User: The target is a bacterial MoaF-like domain-containing protein: MFKYNGKAIVVDYENGYLFQIDYLSDSELKFTSLKERTDGGPMTETETYFYKELADDIFFVNWVEEAGVVVSQILDFNKMEVDTFMTWDQEAARGGRGHLVNHGVIRFPE

The starting nanobody, numbered sequentially, is: QVQLQESGGGSVQPGGSLTLSCAASGYTYNILIMGWFRQAPGKENEGVAAISNPRDSTTYADSVKGRFTISRDNAKDTVYLRMNSLKPEDTAIYYCASTEKLLGLSNDYDYWGQGTQVTVSS

Predicted starting complex, target first:
Amino acid sequence: MFKYNGKAIVVDYENGYLFQIDYLSDSELKFTSLKERTDGGPMTETETYFYKELADDIFFVNWVEEAGVVVSQILDFNKMEVDTFMTWDQEAARGGRGHLVNHGVIRFPE
Amino acid sequence: QVQLQESGGGSVQPGGSLTLSCAASGYTYNILIMGWFRQAPGKENEGVAAISNPRDSTTYADSVKGRFTISRDNAKDTVYLRMNSLKPEDTAIYYCASTEKLLGLSNDYDYWGQGTQVTVSS
């Protein structure tokens, strides 16, 4: 059972992405952008997520978004830090895949 | 590191058209947005158009809306700026830039090309 099922976090990325993530069950989450998205992405979406606890309070969380964006996160609740690999279809890129590597901090919403 | 190379600048009469190209090369990690900026003599650098990954969302300065179109070639790491109905006030050095930041047309982009001159005169 996911330790944070029924809870929410805010992930505040160095690149300017800012999301709340609500863990609705052991397999469903909803992200909500807390600011405008100039990248044209949805302000909110419900995802099926897959996780593994790698060490005490450190999780590897993964999902595929409706548009085919894949997101992989390492959530370290000991340090309150997140590291994310995001990838999408991009024909000209190596392997036909674009990507973005991003680092941020975790906080609990008020 | 990302390397950006512009091409397609030149001289044209008012009402004419030009298309600028920007080829990205090297390691292209962490490119969220690519944009076109311009600087006319004696003026500040201003954002013209931007296109974002992954969905090709576009943003335009009010001064160019309806006349300029930014696009990306899906088969190449190349971004284009098609400029129609050119006016003398479009005369500037045009720069391609890229960033990993969630920006619009602000000029705080991380990587910049060398620029290409566009001149619109009779």
């Amino acid at each position: 059972m996911f330790k944070y099922n029924g809870k929410a976090i805010v992930v505040d990325y160095e690149n300017g992405y800012l999301f709340q993530i609500d863990y609705l069950s052991d397999s469903e989450l909803k992200f909500t952008s807390l600011k405008e998205r100039t990248d044209g992405g949805p302000m909110t979406e419900t995802e099926t997520y897959f996780y593994k606890e790698l060490a005490d309070d450190i999780f590897f969380v993964n999902w595929v978004e409706e548009a085919g964006v894949v997101v992989s996160q390492i959530l370290d609740f000991n340090k309150m830090e997140v590291d994310t690999f995001m990838t999408w279809d991009q024909e000209a890129a190596r392997g036909g895949r674009g990507h973005l590597v991003n680092h941020g901090v975790i906080r609990f919403p008020e | 590191q990302v390397q950006l190379q512009e091409s397609g600048g030149g001289s044209v009469q008012p009402g004419g058209s030009l298309t600028l190209s920007c080829a990205a090369s090297g390691y292209t990690y962490n490119i969220l947005i690519m944009g076109w900026f311009r600087q006319a003599p004696g003026k500040e650098n201003e954002g013209v158009a931007a296109i974002s990954n992954p969905r090709d969302s576009t943003t335009y300065a009010d001064s160019v809306k309806g006349r300029f179109t930014i696009s990306r070639d899906n088969a190449k790491d190349t971004v284009y700026l098609r400029m129609n109905s050119l006016k003398p006030e479009d005369t500037a050095i045009y720069y391609c830039a890229s960033t990993e930041k969630l920006l619009g047309l602000s000029n705080d982009y991380d990587y910049w090309g060398q620029g290409t001159q566009v001149t619109v005169s009779s």

Advisor: All structures and binding changes here come from computational modelling of the interface, not from measurement.

User: Does P54I, in the binder's CDR2, hold the target more firmly than the starting design?

Advisor: Yes, more firmly, as predicted, making it the incumbent. Proline touches the target's V69 and W88; isoleucine keeps only W88. Meanwhile the binder's I33 and L102 reach target T38, so the benefit may come from the interface resettling once the rigid proline is gone.

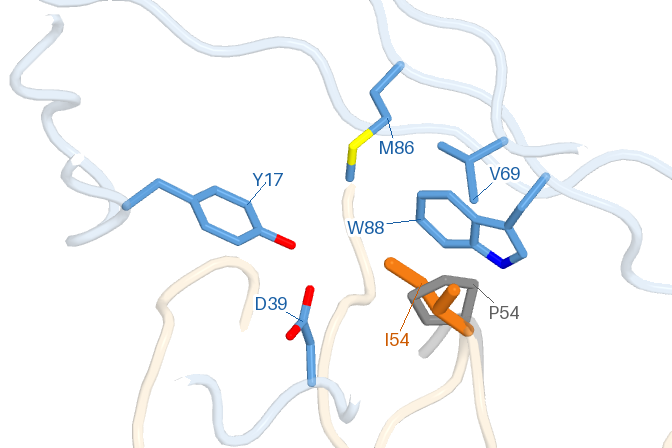
P54I near target V69 and W88, with the old side chain gray, the new one orange and target residues blue. Dashes in these pictures mark polar contacts in a single prediction; the discussion ignores those that don't recur across predictions.

User: How does L103P, in CDR3, alter the interaction?

Advisor: The predicted interaction is greatly diminished. L103 makes a backbone hydrogen bond to target T38, which proline only grazes. Proline lacks an amide hydrogen and constrains the loop, and either could explain the lost bond.

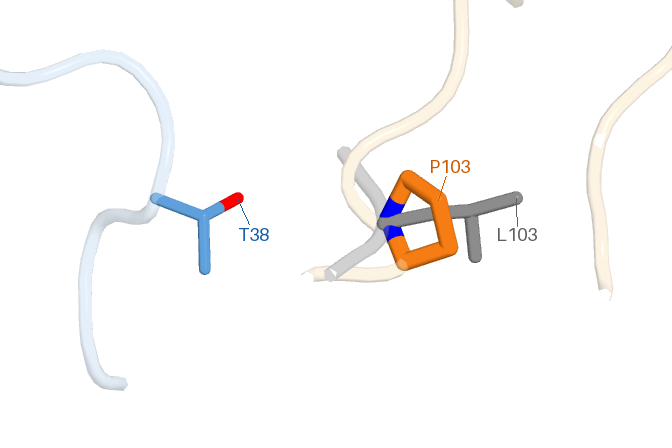
L103P beside target T38.

User: Does the CDR2 mutant S52F/R55K/S57N give the target a stronger partner?

Advisor: No, a far weaker one is expected. F52 lies against target T38 and D39 but loses serine's hydrogen bond to the D39 backbone. K55 and N57 gain bonds to target A67 and D39, while the binder's N74 loses its bond to A92. No single swap can be blamed from this mutant alone.

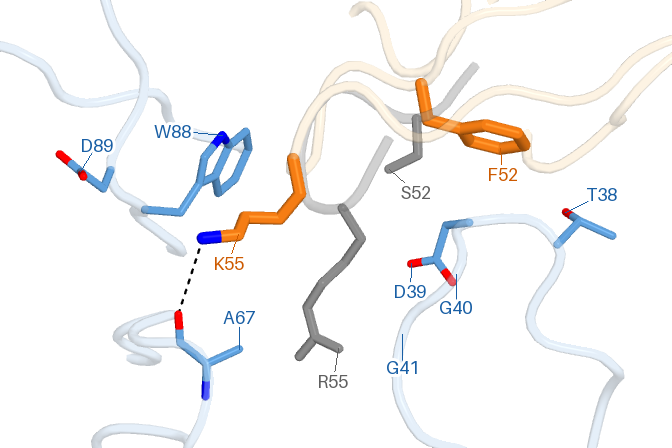
R55K and S52F with target T38, D39, A67 and W88.

User: Is the target bound more firmly with I54F/S57K/L102G?

Advisor: No, far less firmly in the model, which finds no reliable binding arrangement. Glycine removes the leucine side chain that meets target G16, Y17, T38 and D39. That is a plausible cost, but the swaps cannot be separated.

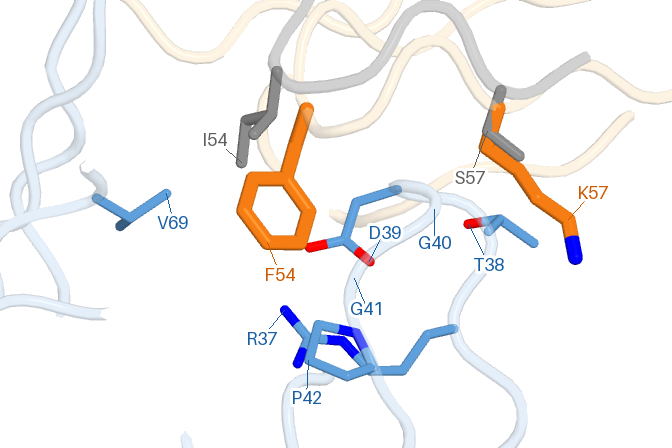
I54F and S57K laid onto the earlier design's pose, near target T38, D39 and V69.

User: What does I54F/R55L/L102F do to the interaction?

Advisor: It is predicted to be greatly diminished, again without a trustworthy placement. The incumbent's I54 touches target W88, R55 touches G40, and L102 sits by Y17. The aromatic rings may be too bulky here, but there are no dependable new contacts to confirm that.

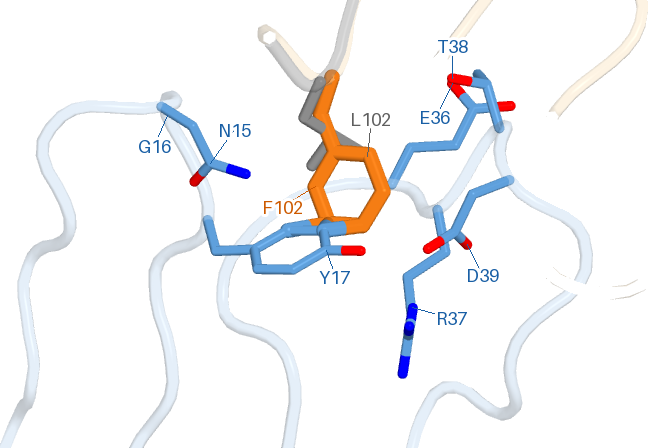
L102F with target N15, G16, Y17 and D39.

User: Would S52V/I54L/R55L make a stronger partner?

Advisor: No, a much weaker one by prediction, and its docking is uncertain. Valine lacks the hydroxyl serine offers the target's D39 backbone, and leucine removes the charge at 55. Greasier side chains may suit this polar loop poorly, though the cause is unresolved.

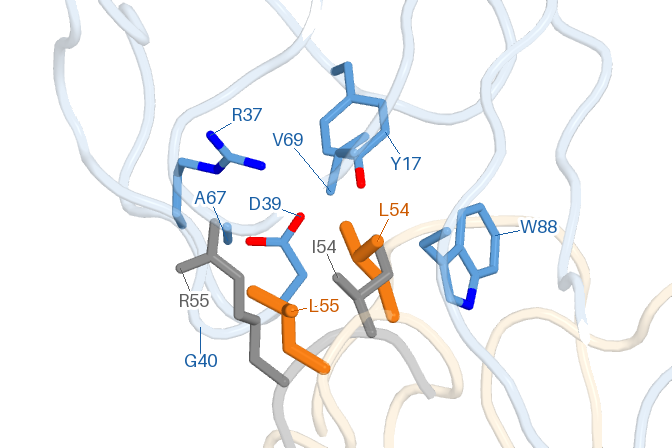
I54L and R55L near target D39, G40 and W88.

User: Does I33F, in CDR1, tighten the hold?

Advisor: No, the modelled hold is about as firm, so the incumbent stays. Isoleucine touches target T38; the ring also reaches D39, which gains a salt bridge with binder R55. However, the binder's L102 and L103 lose their T38 contacts, perhaps cancelling the gain.

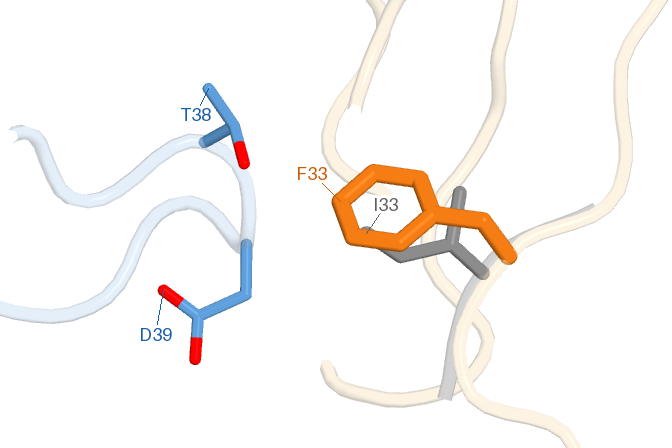
I33F beside target T38 and D39.

User: How does L102I affect the interaction?

Advisor: It is greatly diminished in the prediction. Isoleucine keeps the backbone bond to target N15 and contact with Y17, but loses G16, T38 and D39. The residues are isomers, so shape seems decisive: leucine branches farther from the backbone and apparently spans this site better.

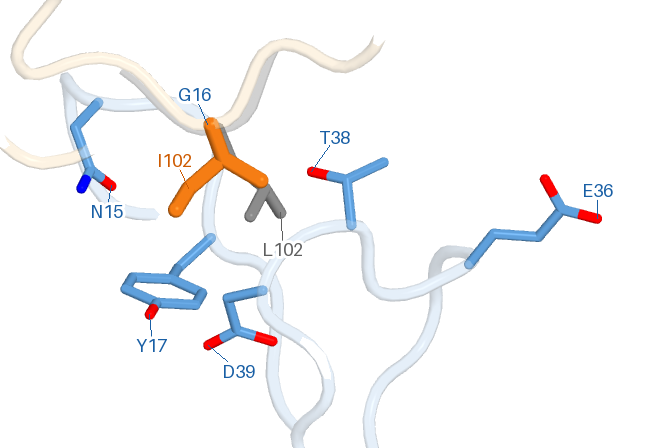
L102I with target N15, G16, Y17, T38 and D39.

User: Does L102K offer the target a stronger partner?

Advisor: No, a far weaker one is computed, with no credible bound structure. Although target D39 is acidic, lysine's charge apparently cannot replace leucine's compact, nonpolar fit beside Y17.

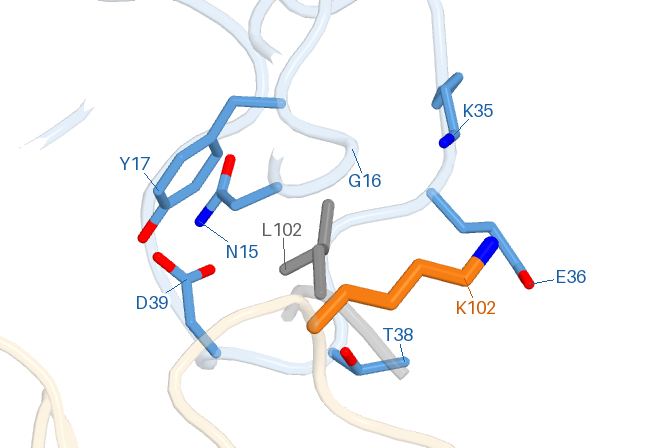
L102K laid onto the earlier design's pose, near target Y17, E36 and D39.

User: Is the target held more firmly with Y29D, in CDR1?

Advisor: Yes, more firmly according to the model, and this becomes the incumbent, retaining P54I. Tyrosine rests against target H99. Aspartate touches A93 and bonds to the R94 backbone, while its own backbone pairs with that of H99. Binder Y27 also gains a bond to H99, suggesting the smaller residue lets the loop settle closer.

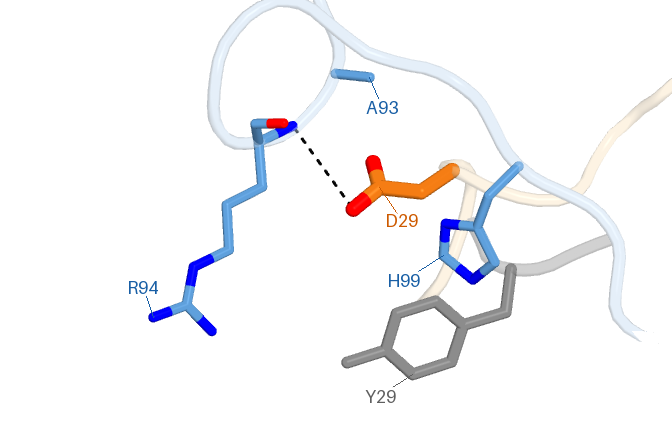
Y29D with target A93, R94 and H99.

User: How does N53F, in CDR2, change the interaction?

Advisor: It leaves the predicted interaction essentially unaltered and is not kept. Asparagine contacts target Q90, whereas phenylalanine only brushes W88, D89 and Q90. The ring seems to find little surface to bury.

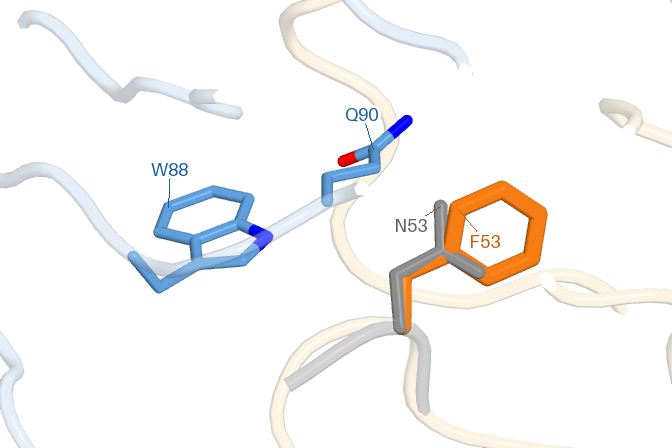
N53F near target W88 and Q90.

User: Does R55K alone make a stronger partner?

Advisor: No, an equivalent one is expected, so arginine stays. Lysine keeps contact with target G40 but loses G41 and the hydrogen bond to G40's backbone. That bond seems dispensable, or is offset by binder I54 reaching target D39.

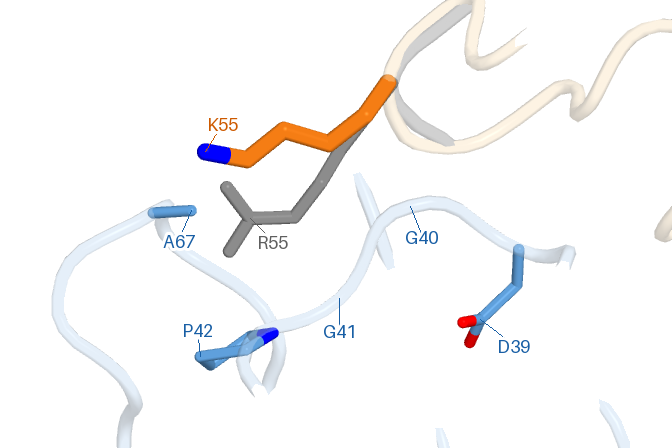
R55K near target D39, G40 and G41.

User: Does S57N alone bind the target more firmly?

Advisor: No, about as firmly in the model, and it is not kept. Serine skims target T38, D39 and G40; asparagine meets them properly and bonds to the T38 backbone. Binder R55 now sits near the target's like-charged R37, possibly offsetting that. With R55K also neutral, S52F becomes the likeliest culprit in their earlier combination, though the background has changed.

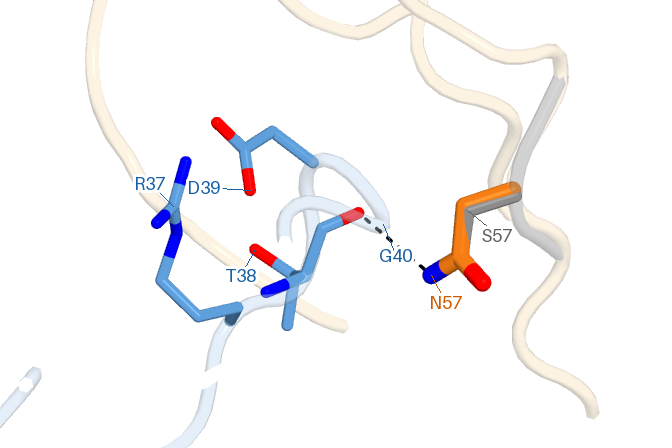
S57N with target R37, T38, D39 and G40.

User: What happens to the interaction with Y27R/I54N/R55Y?

Advisor: The predicted interaction is enhanced, and this is the new incumbent. N54 keeps isoleucine's contact with target W88 and adds hydrogen bonds to Y17 and D39. Where arginine met G40 and G41, Y55 spreads across D39 through P42, A67 and V69, and bonds to E65. R27 largely gives up tyrosine's hold on target H99. The contacts point to CDR2, but no swap is isolated.

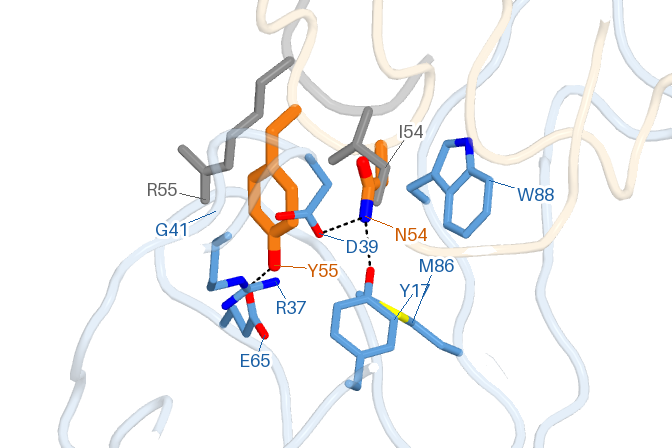
R55Y and I54N with target Y17, D39, E65 and W88.

User: Does S52G give the target a stronger partner?

Advisor: No, a weaker one is predicted. Glycine loses the hydrogen bond to the target's D39 backbone and hardly reaches that residue. This suggests the small hydroxyl matters, consistent with the mutants carrying phenylalanine or valine here.

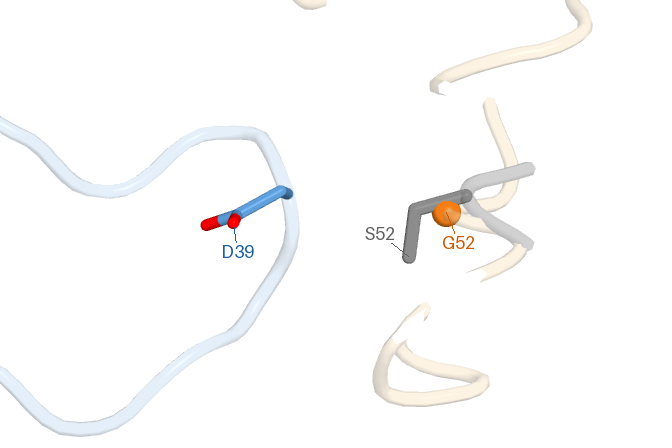
S52G beside target D39.

User: Is the target bound more firmly with Y55A?

Advisor: No, far less firmly by prediction, and the complex cannot be placed reliably. A methyl group can neither cover the target surface from D39 to V69 that tyrosine touches nor bond to E65. This design appears to depend heavily on Y55.

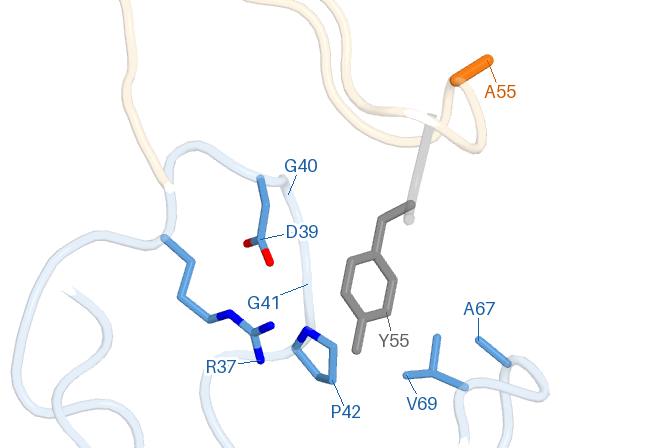
Y55A laid onto the earlier design's pose, near target G40, G41, P42 and V69.

User: Which design is best overall?

Advisor: The mutant Y27R/Y29D/P54N/R55Y, predicted to bind far better than the start, with a confidently modelled interface: QVQLQESGGGSVQPGGSLTLSCAASGRTDNILIMGWFRQAPGKENEGVAAISNNYDSTTYADSVKGRFTISRDNAKDTVYLRMNSLKPEDTAIYYCASTEKLLGLSNDYDYWGQGTQVTVSS

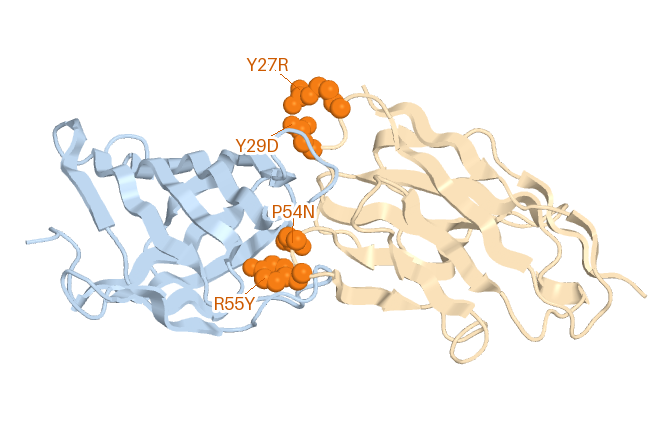
The final complex, with the target pale blue, the binder pale orange and side chains that differ from the start as orange spheres.

User: What does this target want from a binder?

Advisor: The predictions favor a close fit around the target's T38–P42 loop and nearby Y17 and W88. In the binder's CDR2, that means a small hydroxyl at 52 for the D39 backbone and tyrosine at 55, laying its ring on the glycine-rich loop and bonding to E65. Asparagine at 54 suits Y17 and D39, though its separate contribution is untested. In CDR3, they favor leucine at 102 and a residue at 103 that preserves the backbone bond to T38. In CDR1, aspartate beats tyrosine at 29, beside target H99.

They disfavor proline at 103, a reshaped or charged residue at 102, and stripping the side chains at 52 or 55. Extra bulk at 33, 53 or 57 brings no predicted gain, even where it adds contacts.